How does a small protein settle against a surface crowded with positive charge? This site on the regulatory protein RecX, from Pseudomonadota, is rich in arginine and lysine, with acidic and uncharged residues scattered among them. A binder has to accommodate that mixture while competing with water for every charged group.

The target sequence is: MSSEDIAALRRAAIGLLARREHSRFELQHKLARRDDVCAEDITAVLDELEAERLLSDQRFAEVYAVSRLDRGYGPLRIGAELRTRGVSEALVSVILAGLDEDWQPCLSRFARKRFGESLDSDTRTRAKRYAFLRGRGFTMTQIDRLFRPRADD

The starting minibinder, 88 residues long, is: MTNEELVAKLAKEFYDFADEARAIGGGKEAKDAIDKADAKEPYADDLAKKMIEEDPEDSKDVGKLFDLLDVVENAYNLLEKKLEASED

Predicted complex (target, then binder):
């Protein structure tokens, strides 16, 4: 391990972080693509960046979740995506709970943009829309609310 | 098809999508491209999850998938901007 190797890894990591937040796990795997890089050097760089607060799973998860929600993804999908990127289960739960009042309004806005203002449809069209929204990671309860008249249940 | 072959296939598709996004002017063409691409992004993420579960130390292919997901996200953002501009 040489000081020039560590400096090159650090420069690469900072370049990635300058474009957007990353999770530690995600950044670890991107740096591992480089030739002649060892895991110990990557760990040392990531530890330094975390100590300097340039790398943070919490900031990554907060920014990521809001961005994905704005693109019309629901909590089941966003949670899975955060876990794939190495965000701890405890942090995922906190992040998703912090958006509890945002899921339904975002779902409604997304559905109207995608399906049009009227959500009234025949049975086959509704089944396709249900499946589509389930694939986006919305819960059955959230989708049921979308298709039911408000306060008239 | 091996995971390496799937990653290579996704890389080609995602870079083709990025090229298409740069060439598209807006309107229906941009919306159609976004709708088409929605099906690809979940597959790449699911592949990354599978690869991590099967071999947690396979860092190069997982890192490549994370880079490719950025390529797709950047292409999406470009198309969304073009779609918004065409609504003027």
């Amino acid at each position: 391990m040489s000081s020039e190797d560590i400096a090159a890894l650090r420069r690469a990591a900072i370049g990635l972080l300058a474009r957007r937040e990353h999770s530690r796990f995600e950044l670890q795997h991107k740096l591992a693509r480089r030739d002649d890089v060892c895991a110990e050097d990557i760990t040392a760089v990531l530890d330094e960046l975390e100590a300097e607060r340039l790398l943070s799973d919490q900031r990554f998860a907060e920014v990521y979740a809001v961005s994905r929600l704005d693109r019309g993804y629901g909590p089941l999908r966003i949670g899975a995506e955060l876990r794939t990127r190495g965000v701890s289960e405890a942090l995922v739960s906190v992040i998703l709970a912090g958006l509890d009042e945002d899921w339904q309004p975002c779902l409604s806005r997304f559905a109207r943009k995608r399906f049009g203002e009227s959500l009234d449809s025949d049975t086959r069209t509704r089944a396709k829309r249900y499946a589509f929204l389930r694939g986006r990671g919305f819960t059955m309860t959230q989708i049921d609310r979308l298709f039911r008249p408000r306060a008239d249940d | 098809m091996t995971n390496e072959e799937l990653v290579a296939k996704l890389a080609k598709e995602f870079y083709d999508f990025a090229d298409e996004a740069r060439a598209i002017g807006g309107g229906k063409e941009a919306k159609d491209a976004i709708d088409k691409a929605d099906a690809k992004e979940p597959y790449a993420d699911d592949l990354a999850k599978k690869m991590i579960e099967e071999d947690p130390e396979d860092s190069k292919d997982v890192g490549k998938l994370f880079d490719l997901l950025d390529v797709v996200e950047n292409a999406y953002n470009l198309l969304e901007k073009k779609l918004e501009a065409s609504e003027d």

Every structure and outcome here is computed, and none rests on a binding measurement. Each variant makes a change in the binder and is compared with the reference, the best design up to that point.

## Arginine at position 48

Is Ala48Arg a gain, a loss or neutral for binding? A large predicted loss. The binder's Ala48, in helix 2, only grazes the target's Thr84, and with arginine there the complex cannot be modelled with confidence. A long side chain may simply have no room.

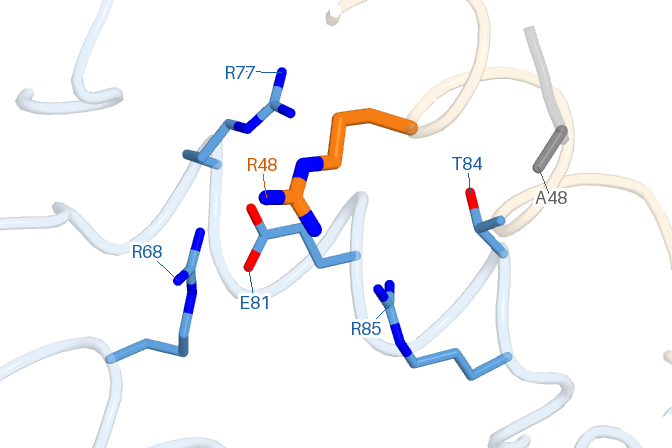
Ala48Arg is overlaid on the reference pose near the target's Arg68, Arg77, Glu81, Thr84 and Arg85, with the old side chain gray, the new one orange and target residues blue. Here and below, any dashes link polar atoms that lie close in one sampled model; the text goes by what most predictions agree on, which may be fewer bonds.

## Glutamine at position 56

Would you keep Pro56Gln or drop it? Either way; predicted binding hardly shifts. This binder position lies in a loop, where neither proline nor glutamine makes steady contact with the target. The starting design remains the reference.

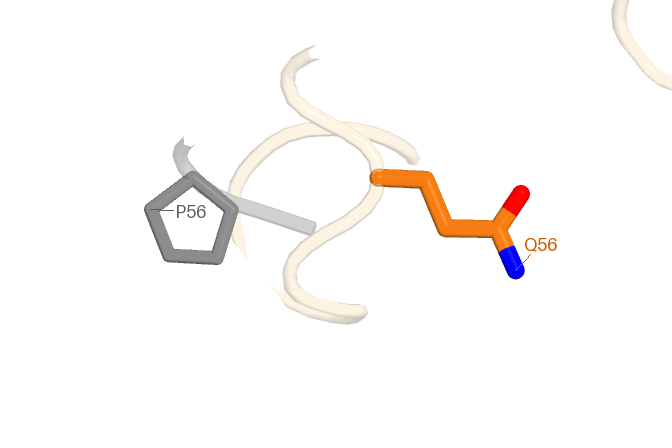
Pro56Gln is shown with the old binder overlaid on the new pose and no target residue near enough to draw.

## Aspartate at position 41

Does Glu41Asp improve binding, or is it a liability? It is predicted to be a serious liability. From helix 2, the binder's Glu41 forms salt bridges with the target's Arg68 and Arg71, whereas the variant finds no reliable placement. Aspartate keeps the charge but is one carbon shorter, so reach probably matters here.

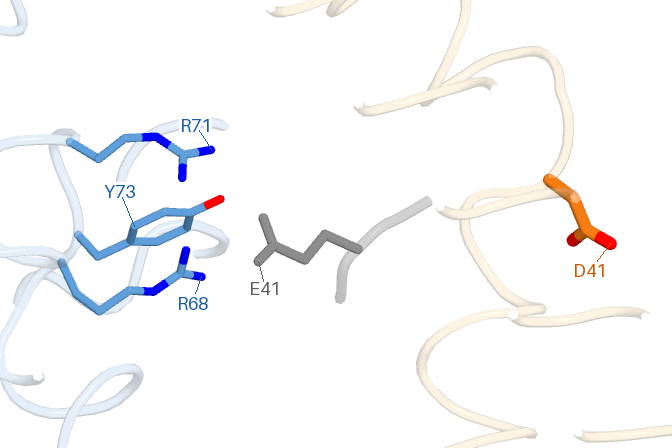
Glu41Asp is overlaid on the reference pose beside the target's Arg68, Arg71 and Tyr73.

## Asparagine at position 63

What is your best estimate of how Gly63Asn affects binding? It weakens it greatly, by this prediction. The binder's Gly63, in helix 3, brushes the target's His29, Lys30 and Arg33. With asparagine, no convincing complex emerges. Having no side chain, glycine may allow a close approach that asparagine obstructs.

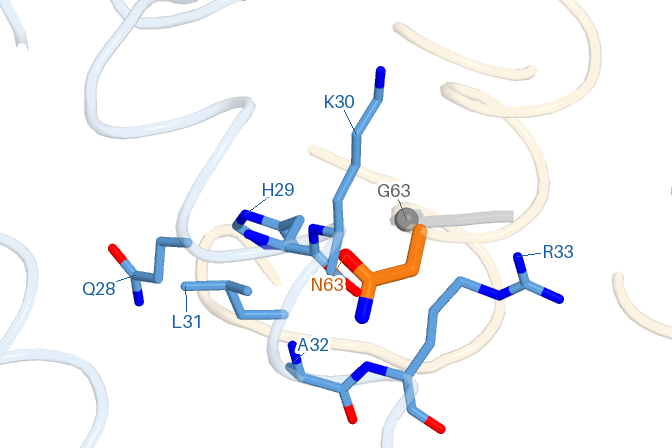
Gly63Asn is overlaid on the reference pose against target residues Gln28 through Arg33.

## Threonine at position 48

Does Ala48Thr count as a gain, a loss or neutral? A large loss, as modelled. Threonine rests against the target's Thr84 more fully than alanine does, but the binder's Asp46 loses its salt bridge to the target's Arg77, and the binder's Asp67 stops packing against the target's Lys30. Even this modest extra bulk seems to unsettle the wider fit.

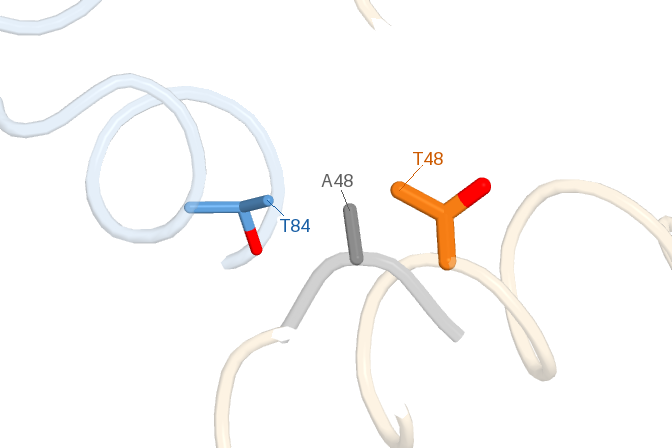
Ala48Thr is shown beside the target's Thr84.

## Serine at position 63

Should Gly63Ser be kept or dropped? Drop it; predicted binding suffers badly. Where glycine makes only glancing contact, serine presses against the target's His29 and Arg33 and hydrogen bonds to Arg33. However, the binder's Asp46 loses its salt bridge to the target's Arg77, and the binder's Lys64 and Phe66 lose packing against the target's Arg33 and Lys30, respectively. As with asparagine, the likely trouble is lack of space.

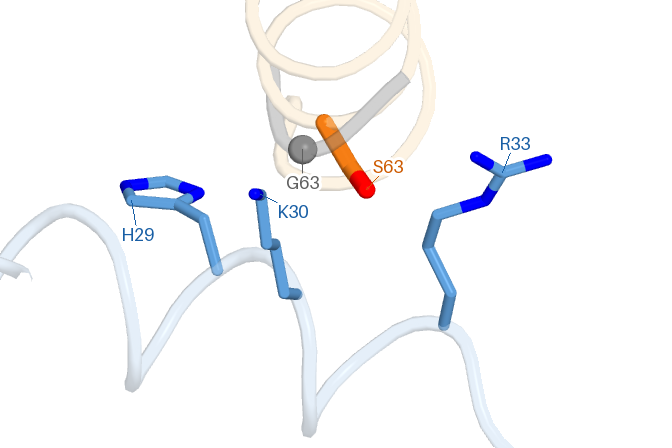
Ala-sized serine replaces glycine in Gly63Ser, drawn with the target's His29, Lys30 and Arg33.

## Glutamate at position 48

Is Ala48Glu an improvement or a liability? A major liability, the prediction says. Alanine's light touch on the target's Thr84 gives way to a complex too uncertain to interpret. Positive, neutral and negative replacements all fare badly here, which points to size more than charge.

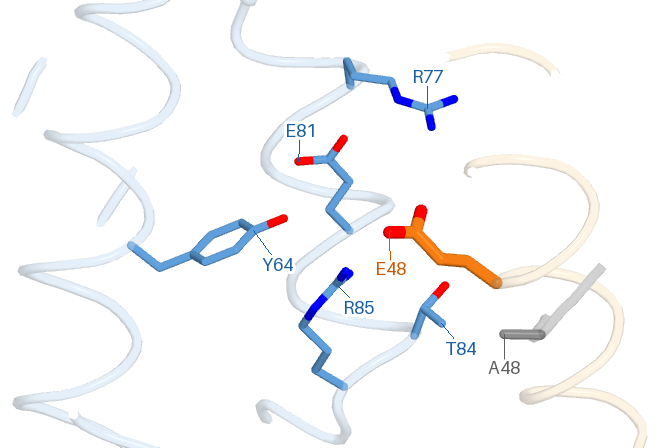
Ala48Glu is overlaid on the reference pose near the target's Tyr64, Arg77, Glu81, Thr84 and Arg85.

## Aspartate at position 73

Would you expect Glu73Asp to strengthen, weaken or preserve binding? It preserves it, by this computed estimate. Either acid at this helix 3 position of the binder forms a salt bridge with the target's Arg71. Unlike position 41, this spot appears to tolerate a shorter reach. The reference is unchanged.

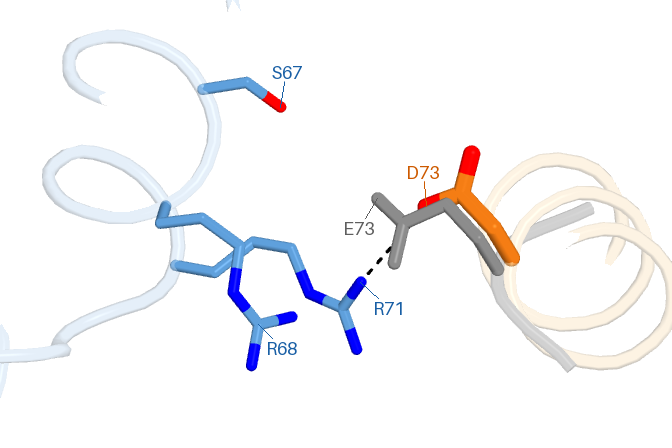
Glu73Asp is shown with the target's Ser67, Arg68 and Arg71.

## Tyrosine at position 35

How would you label Asp35Tyr: gain, loss or neutral? A predicted gain, and it becomes the reference. In binder helix 2, a salt bridge to the target's Arg114 is replaced by tyrosine lying against that same residue. An aromatic ring can suit arginine's flat charged group and hydrocarbon stem.

Farther along, the binder's Asp45 now packs against the target's Glu81 and Thr84, hydrogen bonds to Thr84 and no longer has an unfavorable charge encounter with Glu81. The benefit may therefore be partly indirect.

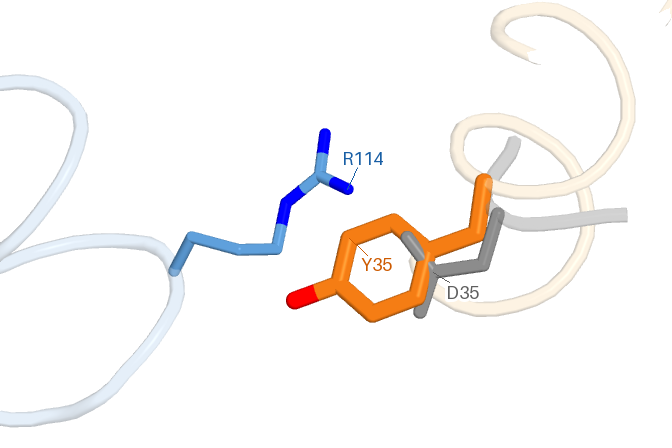
Asp35Tyr is shown beside the target's Arg114.

## Leucine at position 66

Would you keep Phe66Leu or drop it? Drop it; modelled binding falls sharply. The binder's Phe66, in helix 3, nestles among the target's Phe25, Glu26, His29, Lys30 and Arg85, while leucine reaches only Phe25 and Glu26. The binder's Val62 picks up contact with the target's Phe25, but the binder's Lys60 loses its salt bridge to the target's Asp35. Filling this space seems to need the broad ring.

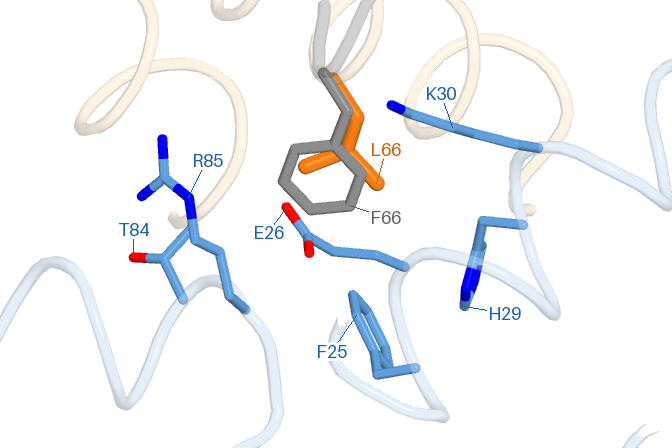
Phe66Leu is shown among the target's Phe25, Glu26, His29, Lys30, Thr84 and Arg85.

## Aspartate at position 42

Does Pro42Asp improve binding, or is it a liability? It improves predicted binding and joins Tyr35 in the reference. In binder helix 2, proline now only skims the target's Arg77, whereas aspartate forms a salt bridge with it. That pairing plausibly helps, as might removing a proline from a helix.

Other contacts shift too. The binder's Asp38 trades the target's Arg114 for Arg71, and the binder's Ile52 gains contact with the target's Thr84. The binder's Asp45 loses its Thr84 hydrogen bond and Glu81 packing, and again faces Glu81's like charge.

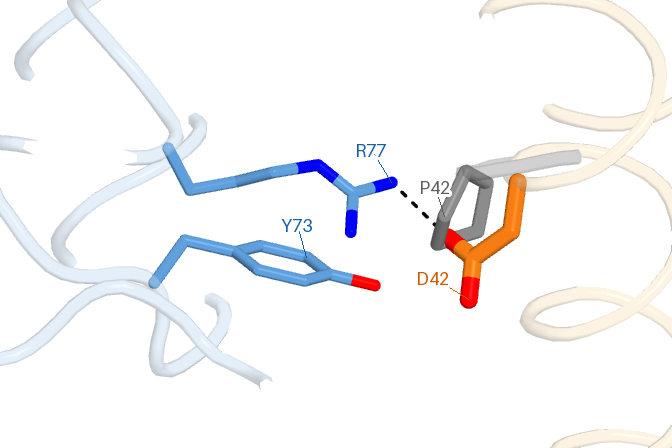
Pro42Asp is shown with the target's Tyr73 and Arg77.

## Glutamate at position 70

By your best estimate, does Asp70Glu strengthen, weaken or preserve binding? It weakens it greatly, in this prediction. Either acid in this helix 3 position of the binder pairs with the target's Arg20 and Lys30, and glutamate even avoids aspartate's closeness to the target's negative Glu26. These contacts do not explain the loss.

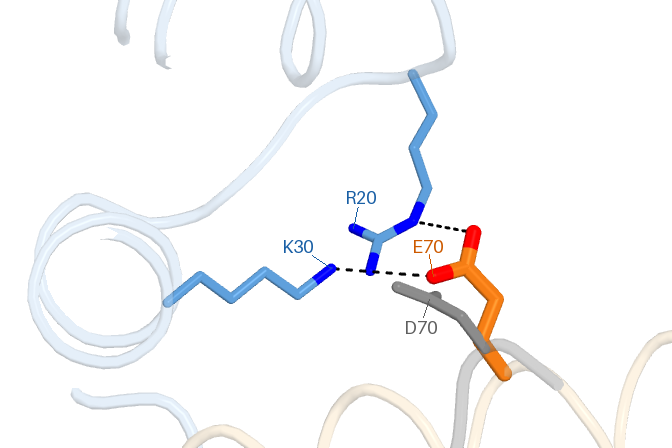
Asp70Glu is shown with the target's Arg20 and Lys30.

## Methionine at position 52

Is Ile52Met a gain, a loss or neutral? A large computed loss. From binder helix 2, both side chains lie against the target's Phe25 and Thr84, so the contacts offer no explanation. Isoleucine's stiffer, branched shape may fit better than flexible methionine.

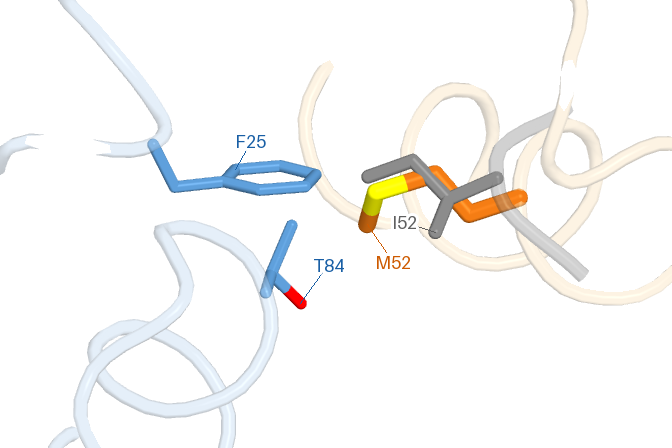
Ile52Met is shown beside the target's Phe25 and Thr84.

## Methionine at position 76

Is Tyr76Met one to keep or to drop? Drop it; predicted binding suffers. Methionine in binder helix 3 still touches the target's Arg71, as tyrosine does, but the binder's Asp38 and Glu41 lose their salt bridges to that arginine. The ring may help hold Arg71 in position.

There are compensations, apparently insufficient. The binder's Tyr35 meets the target's Phe132, its Asp38 hydrogen bonds to the target's Tyr73 and, through backbone, Arg77, and its Asp45 escapes the charge of the target's Glu81.

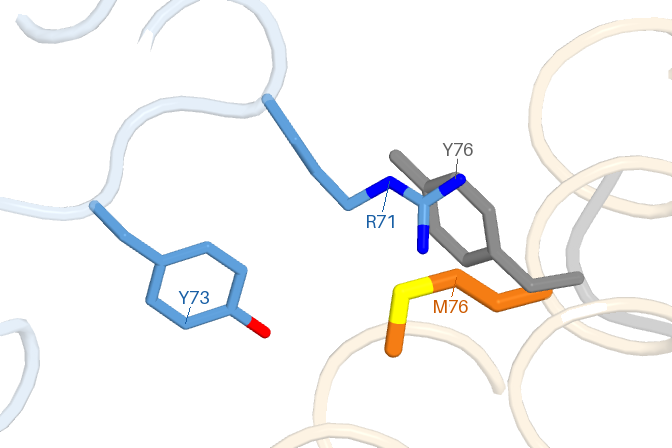
Tyr76Met is shown with the target's Arg71 and Tyr73.

## Methionine at position 45

Is Asp45Met an improvement or a liability? An improvement, as modelled, and it is carried forward with Tyr35 and Asp42. The binder's Asp45, in helix 2, forms a salt bridge with the target's Arg85 but sits near the target's negative Glu81. Methionine gives up the bridge and settles against Glu81 and Thr84, probably replacing repulsion with useful packing. Elsewhere, the binder's Lys60 gains packing against the target's Arg33, while the binder's Asp67 loses packing against the target's Lys30.

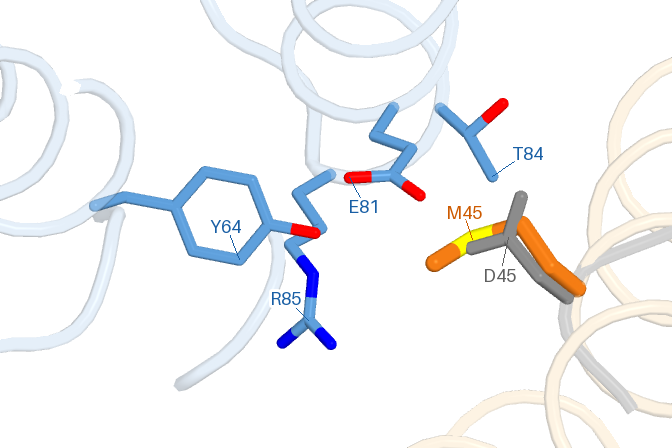
Asp45Met is shown among the target's Tyr64, Glu81, Thr84 and Arg85.

## Serine at position 70

Could you estimate whether Asp70Ser strengthens, weakens or preserves binding? It is predicted to weaken it greatly. Serine makes only faint contact with the target's Arg20 and Lys30, where aspartate forms salt bridges, and the binder's Lys60 loses its hold on the target's Arg33. Since glutamate also fares badly, the position seems to need both aspartate's charge and its length.

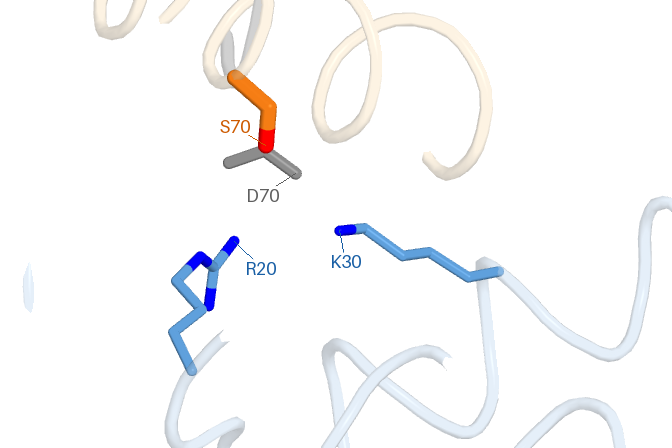
Asp70Ser is shown with the target's Arg20 and Lys30.

## Tryptophan at position 76

Would you label Tyr76Trp a gain, a loss or neutral? Neutral in the prediction, so the reference keeps tyrosine. Either ring lies against the target's Arg71. Taken with the methionine result, this suggests that an aromatic face matters and that a larger one adds little.

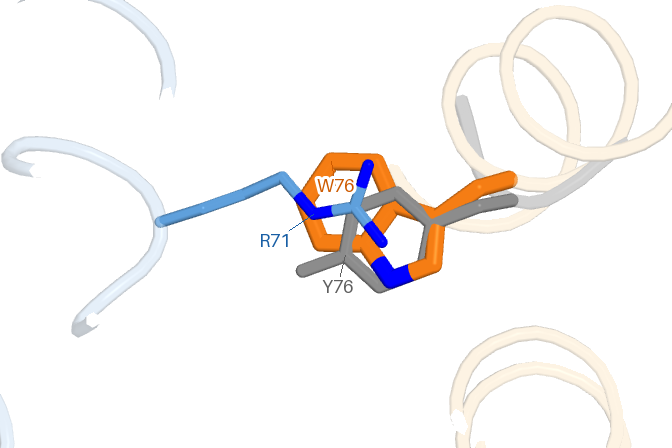
Tyr76Trp is shown beside the target's Arg71.

## Phenylalanine at position 35

Would you keep Tyr35Phe or drop it? Either way; predicted binding stays about the same, and the reference stands. Phenylalanine rests against the target's Arg114 just as tyrosine does, suggesting that the ring does the work and the hydroxyl is dispensable.

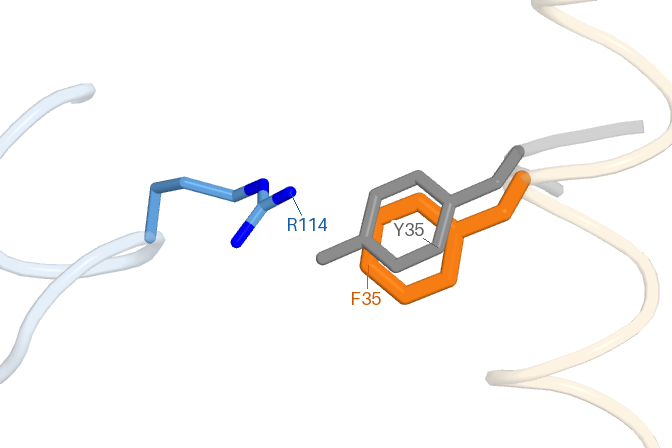
Tyr35Phe is shown beside the target's Arg114.

## The resulting design

The best design overall is Asp35Tyr+Pro42Asp+Asp45Met. It is predicted to bind far better than the start, with a confidently modelled interface.

Its sequence is: MTNEELVAKLAKEFYDFADEARAIGGGKEAKDAIYKADAKEDYAMDLAKKMIEEDPEDSKDVGKLFDLLDVVENAYNLLEKKLEASED

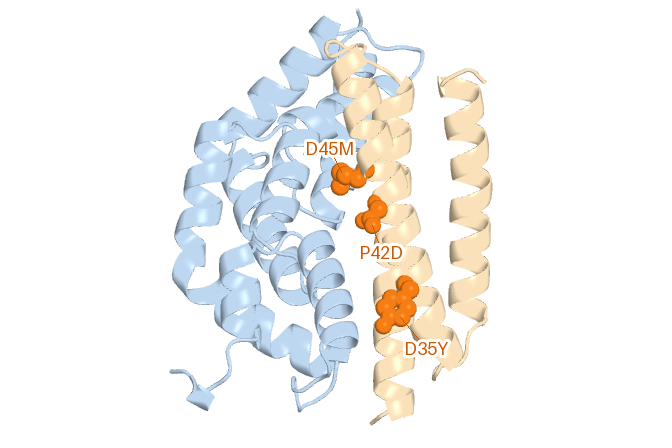
The whole final complex is shown with the target pale blue, the binder pale orange and side chains that differ from the start as orange spheres.

What does this target want from a binder? The predictions favor well-placed acids along helices 2 and 3: Glu41 for the target's Arg68 and Arg71, Asp42 for its Arg77, and Asp70 for its Arg20 and Lys30. The binder's Asp38, Asp67 and Glu80 also form modelled salt bridges, though no variant tests them.

The predictions also favor rings at binder positions 35 and 76, against the target's Arg114 and Arg71, and Phe66 in the hollow beside the target's Phe25 and His29. Ile52 suits the target's Phe25 and Thr84, and uncharged Met45 suits the surface around its Glu81.

They argue against enlarging the binder's Ala48 or Gly63, placing an acid at position 45, or giving up the ring at 66 or 76. Even conservative swaps at 41, 52 and 70 are predicted to be costly, so side-chain length and shape deserve as much care as charge.